Interviewer: What is the target, and where does the binder sit?

Designer: It is a RimJ/RimL family protein N-acetyltransferase from Roseobacteraceae. The site spans a strand near its N-terminus, a helix and its C-terminal stretch. Every structure and change in binding here is predicted, not measured.

Interviewer: The target sequence is: MRAPVLETTRLFLRRPTQSDIGSLLARLRAGAPRLSTAPLCGPRALAQTVPIVCQWDLCGTGLFAVLAKGCDEPLGLAGPWHATGWQEPELGWLFWDTADADTLAPEAVHAARDFAARGLGWREIVSLVDAEDRRSAALARSCGAIGDPFCDDGTEALVFRHPVPARSGGWRRAA

The starting 76-residue minibinder is: MTLAQKAMVSYVEDAIRRMKEKGEEQIILILKTDDVDLLTEELVEDIEKEFYVLIIITKFDDGISFVNIYNLDLMN

Structure prediction before any mutation:
Amino acid sequence: MRAPVLETTRLFLRRPTQSDIGSLLARLRAGAPRLSTAPLCGPRALAQTVPIVCQWDLCGTGLFAVLAKGCDEPLGLAGPWHATGWQEPELGWLFWDTADADTLAPEAVHAARDFAARGLGWREIVSLVDAEDRRSAALARSCGAIGDPFCDDGTEALVFRHPVPARSGGWRRAA
Amino acid sequence: MTLAQKAMVSYVEDAIRRMKEKGEEQIILILKTDDVDLLTEELVEDIEKEFYVLIIITKFDDGISFVNIYNLDLMN
């Protein structure tokens, strides 16, 4: 089963293509500035490209490529993500630091979260953000998540707990 | 059909055309429930017949709705 394409007012979220992964790798190697959850910040982000692809192959879902309508290049990634060894389901993201990121990234995070909660049935959703990454923390807070400090192996992070929207309403098919 | 209904129908039809052009099996339109309320059962059925799709609408209590659209050309 393949994950659906998600469409919002201004965005498409779809499975990354090989070209998208190639561009991701190139920008990560260049050190391109970005907003991201902790596993995708800093130099260790390159190692995450394998888990990103593997999750799609194993689970049929993962970090979606996020595209502004009318643009062919993704502005980033957002979606359900399972980090090995982390017990709570994670919503991950990465948004390149562009003119559109501040206005579009929250819409992408909301869409990915709605899909995780309502499409996948997740009832606990967290995002890990580096404690020093103020801009990424601000994005999480603007989406209503509440961050608590967490320290593991000398690495400081904020664990943002997302408000989880209702999975199913009281209404049925077609108005 | 009102002007608002025509716009909403056109939006859904355009999304279906994109879905079929790209060979996608399923899309989810994430929309405000107020906009989705413009889609009457008859309008949805007309779209389903014309484009050979299945449309399942779920309206959530927070004012958001999912319009799930399945491409019947690709379903087993």

In binder helix 3, E48 forms a salt bridge with target R173. Does binding get worse or better with E48Y?

Designer: Most likely neither, so the starting design remains the current lead. Tyrosine rests against target A175 and hydrogen-bonds to its backbone, perhaps offsetting the lost bridge.

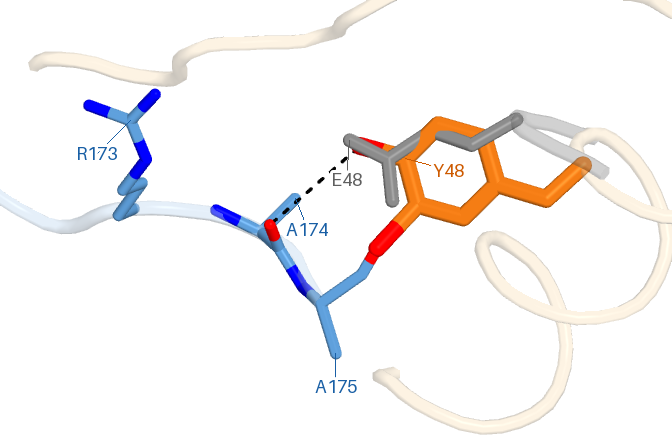
E48Y, with the old side chain gray, the new one orange, and target R173, A174 and A175 blue. These views use one predicted model apiece and draw its polar contacts as dashes; the text counts only contacts that most of the models share.

Interviewer: Binder Y11, in helix 1, hydrogen-bonds to target E7 and K69, while L54, in strand 2, has no lasting contact. Would Y11L with L54A improve on the current lead?

Designer: No, it's predicted to be a lateral change, and isn't kept. Those hydrogen bonds disappear, A54 grazes target A175, and binder T58 meets target R172. The tyrosine's bonds may be dispensable.

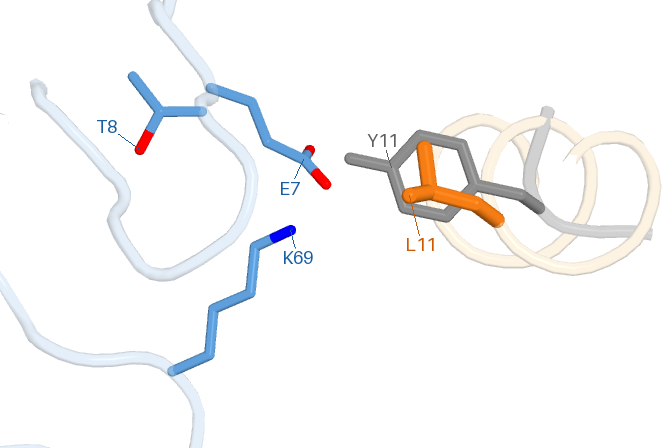
Y11L beside target E7, T8 and K69.

Interviewer: L29, in binder strand 1, lies against target E7. Does L29K do anything to binding?

Designer: Yes, it greatly weakens predicted binding. No reliable pose emerges, although lysine might seem to suit a glutamate. Possibly the strand needs a nonpolar side chain here.

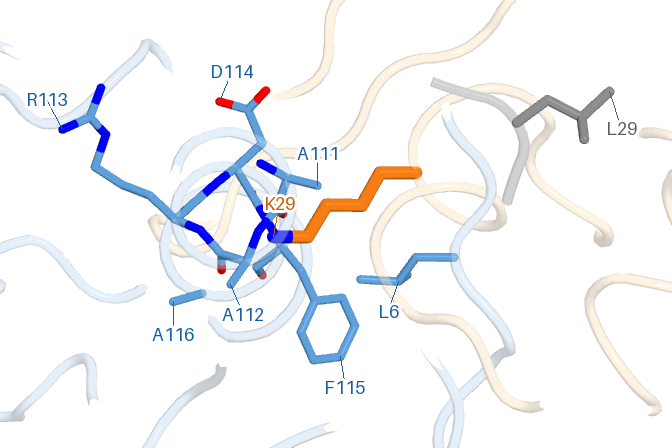
L29K overlaid on the earlier pose, with target L6 and A111 through A116.

Interviewer: Binder R18, in helix 1, bridges to target E7 and touches F12. I30, in strand 1, pairs with target E7's backbone and contacts T8 and A111. Is R18K with I30K worse or better?

Designer: Far worse, most likely. The binder has no dependable placement. Burying a charge near target A111 could be costly, but either substitution might contribute.

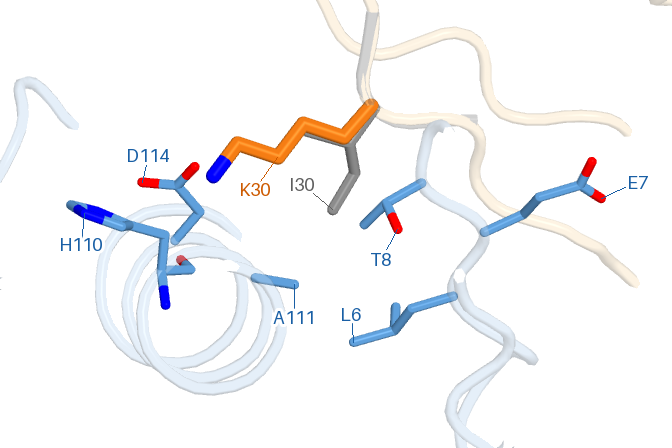
I30K overlaid on the earlier pose, near target E7, T8 and A111.

Interviewer: Would I30Y alone, at that same contact with target T8 and A111, be an improvement?

Designer: No, a large predicted setback. The binding arrangement becomes uncertain, suggesting that a space suited to isoleucine cannot take a bulky ring.

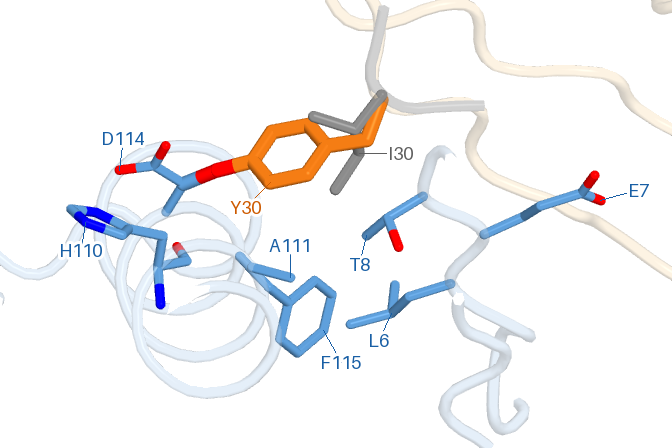
I30Y among target L6, E7, T8, A111 and F115.

Interviewer: Binder I28, also in strand 1, touches target P4 and L6 and pairs with the backbone of V5 and E7. Does I28M, together with I30D, affect binding?

Designer: Yes, modelled binding falls sharply, leaving no trustworthy pose. Aspartate is charged and a poor strand former, which fits position 30 needing a compact hydrophobe. Methionine's effect can't be separated.

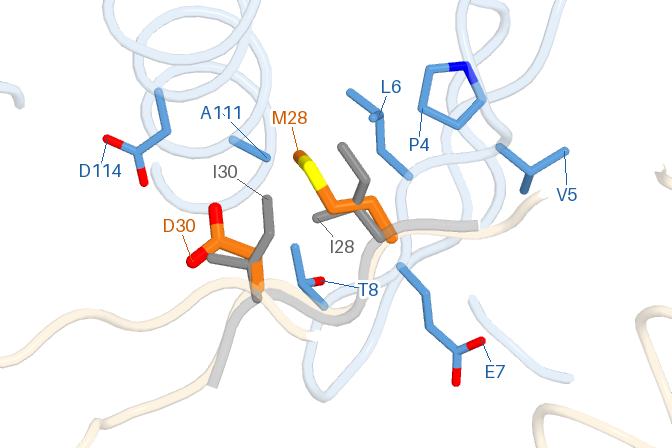
I28M and I30D with target P4 through T8, A111 and D114.

Interviewer: I56, in binder strand 2, only brushes target R173. Is I56Y combined with I30Y worse or better?

Designer: Much worse, by prediction, again without a settled pose. I30Y does that alone, so this says little about I56Y.

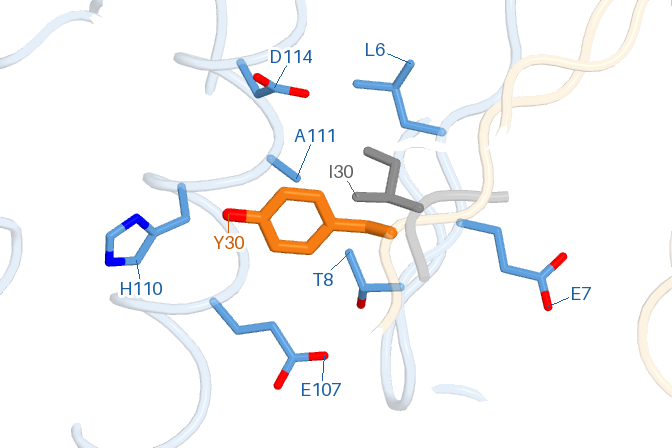
I30Y near target E7, T8, H110 and A111.

Interviewer: In binder strand 1, L29 contacts target E7 and K32 has no stable partner. Would L29P with K32P improve on the current lead?

Designer: No, a predicted setback. P29 only skims target E7 and P32 stays unengaged, though binder I27 gains contact with target V5. Proline lacks a backbone amide hydrogen and probably distorts the pairing strand.

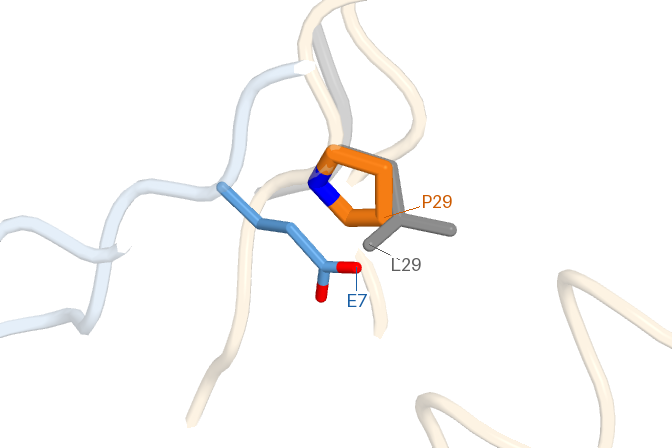
L29P beside target E7.

Interviewer: I64, in binder strand 3, lightly touches target D114 and R118. Does I64L do anything?

Designer: Not really, it's computed as neutral, so the starting design still leads. Leucine makes the same faint contacts, probably too peripheral for branching to matter.

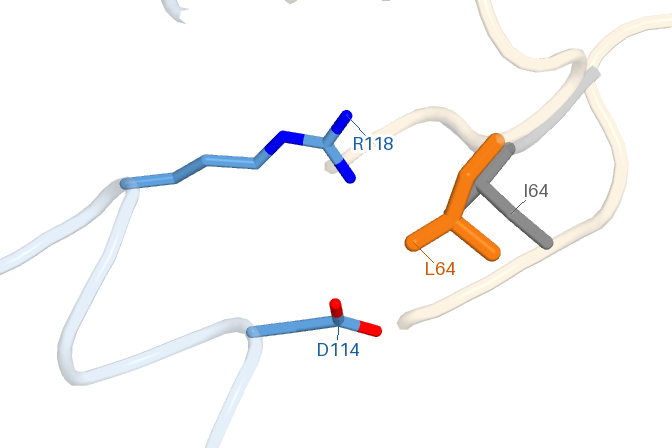
I64L with target D114 and R118.

Interviewer: Binder A15, in helix 1, grazes target E7, and T58, in strand 2, grazes target G169. Does binding get worse or better with A15S and T58E?

Designer: Better, most likely, and this design becomes the current lead. S15 hydrogen-bonds to target E7, while E58 brushes target R167, G170 and W171. Binder Y11 gains a bond to target T8's backbone, though binder D62 nears the like-charged target D114. Serine's hydroxyl suits a carboxylate and may explain the gain, but neither substitution is tested alone.

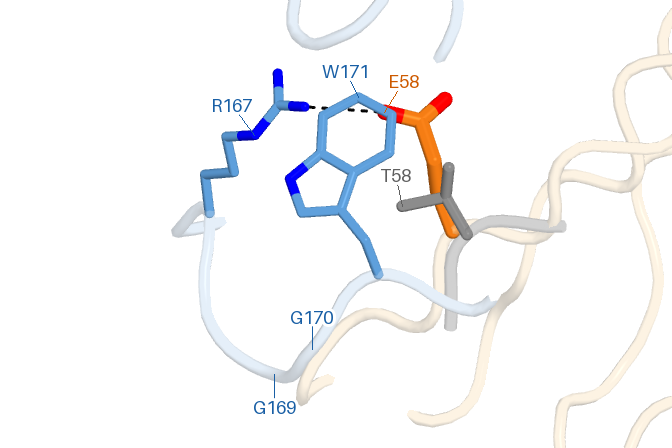
T58E with target R167, G169, G170 and W171.

Interviewer: Binder E48 now only skims target A175. Would E48Q improve matters?

Designer: No, the prediction is a sideways move, and E48 stays. Glutamine holds no steady contact, and there was apparently little to lose in this pose.

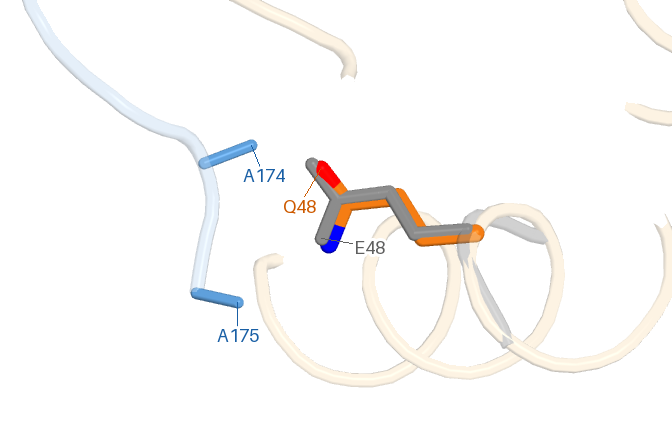
E48Q near target A174 and A175.

Interviewer: E41, in binder helix 3, just reaches target R172 and R173. Does E41D change binding at all?

Designer: Not really, it's predicted to be neutral and is set aside. Aspartate keeps the charge and a glancing contact with target R173, which may be why.

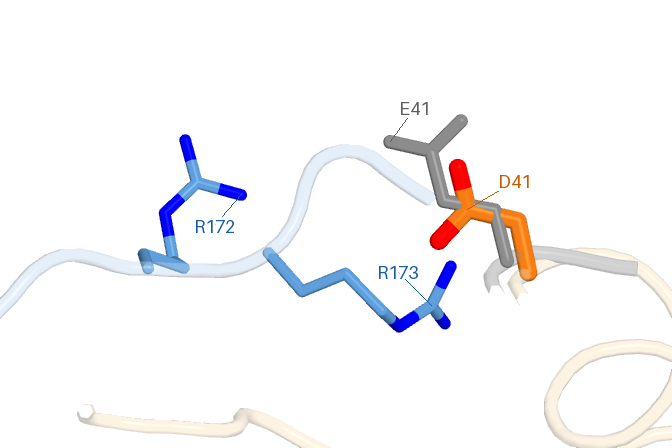
E41D beside target R172 and R173.

Interviewer: Binder Y11 hydrogen-bonds to target E7, T8 and K69, while R18 bridges to target E7 and touches F12. Is Y11K with R18Y worse or better?

Designer: Better, the prediction says, and both join the current lead. Those polar bonds go, and K11 sits near the similarly positive target K69. However, Y18 lies against target F12, binder I27 settles onto target V5 and E7, and binder D62's unfavorable approach to target D114 disappears. Improved packing may outweigh the losses, though neither substitution can take sole credit.

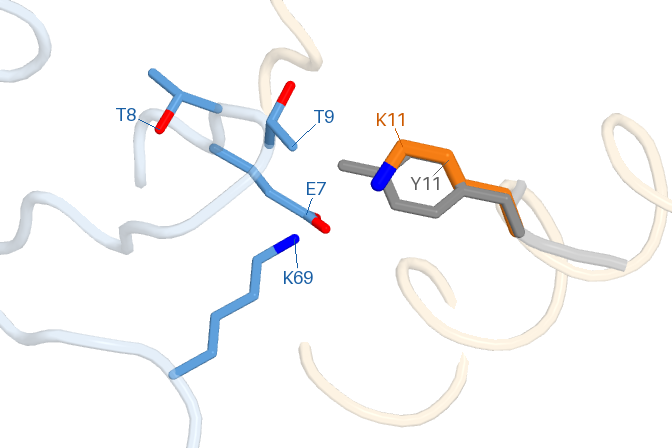
Y11K with target E7, T8, T9 and K69.

Interviewer: Would Y18V, replacing that ring against target F12, be an improvement?

Designer: No, a computed setback, so Y18 stays. Valine still contacts target F12, but it offers less surface and favors helices less, and either could matter.

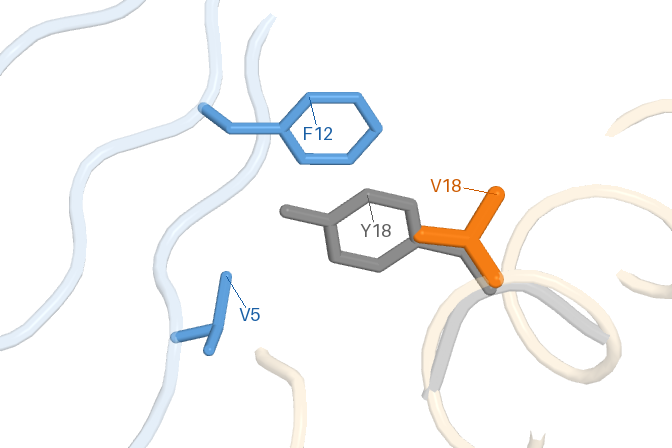
Y18V near target V5 and F12.

Interviewer: In the current lead, binder E41 has no persistent contact and E48 again bridges to target R173. Does E41Q with E48D do anything?

Designer: Yes, it severely weakens predicted binding and is dropped. No credible pose remains. Shorter aspartate might miss target R173, but earlier designs tolerate losing E48, so the contacts don't explain a loss this large.

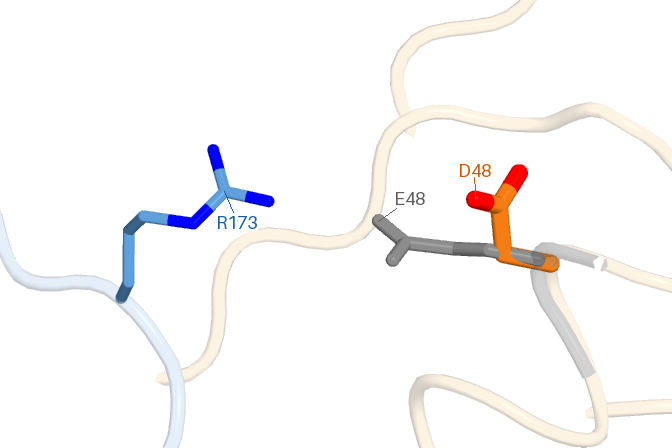
E48D overlaid on the earlier pose, with target R173.

Interviewer: F66, in binder strand 3, rests on target D114 and R118. Does binding get worse or better with F66W?

Designer: Better, most likely, and it is kept. Tryptophan retains those contacts, extends to target F115 and G119, and hydrogen-bonds to D114. Binder E25 also gains contact with target R2. The larger ring plausibly covers more of the helix while its NH supplies a donor that phenylalanine lacks.

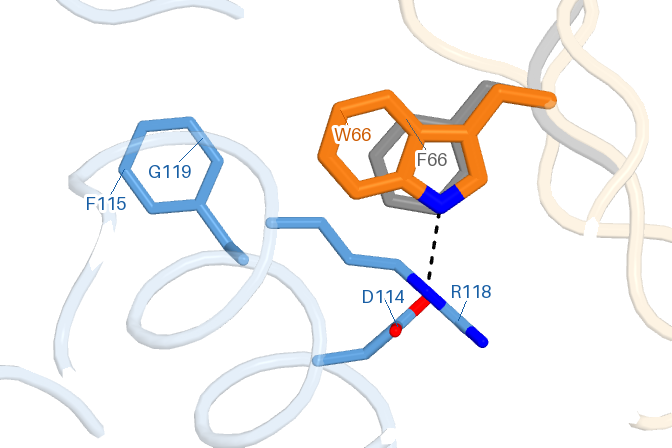
F66W against target D114, F115, R118 and G119.

Interviewer: Which design is best overall?

Designer: The one carrying Y11K, A15S, R18Y, T58E and F66W, predicted to bind far better than the start, with a confidently modelled interface.

Its sequence is: MTLAQKAMVSKVEDSIRYMKEKGEEQIILILKTDDVDLLTEELVEDIEKEFYVLIIIEKFDDGISWVNIYNLDLMN

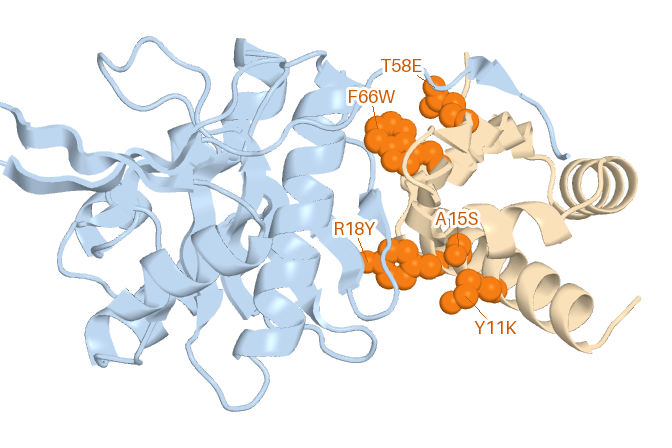
The final complex, with the target pale blue, the binder pale orange and the substituted side chains as orange spheres.

Interviewer: What does this target want from a binder?

Designer: The predictions favor a hydrophobic strand at binder positions 27 to 30, with Q26, I28 and I30 pairing to the backbone of target V5 and E7. Keep isoleucine at 30 and leucine at 29, and avoid charge at either, a bulky ring at 30, or prolines along that strand.

Against the target helix, they favor tryptophan at binder position 66, with F60 and an acidic D62 engaging target R118. In binder helix 1, tyrosine at 18 suits target F12 better than valine does, and a small hydroxyl at 15 appears useful for target E7, though that evidence comes from a paired substitution.

At the target's C-terminal stretch, binder I57 and K59 pair with the backbone of target R172 and G170, and binder E48 bridges to target R173. The single substitutions at binder positions 41 and 48 change little, but the predictions argue against combining E41Q with E48D.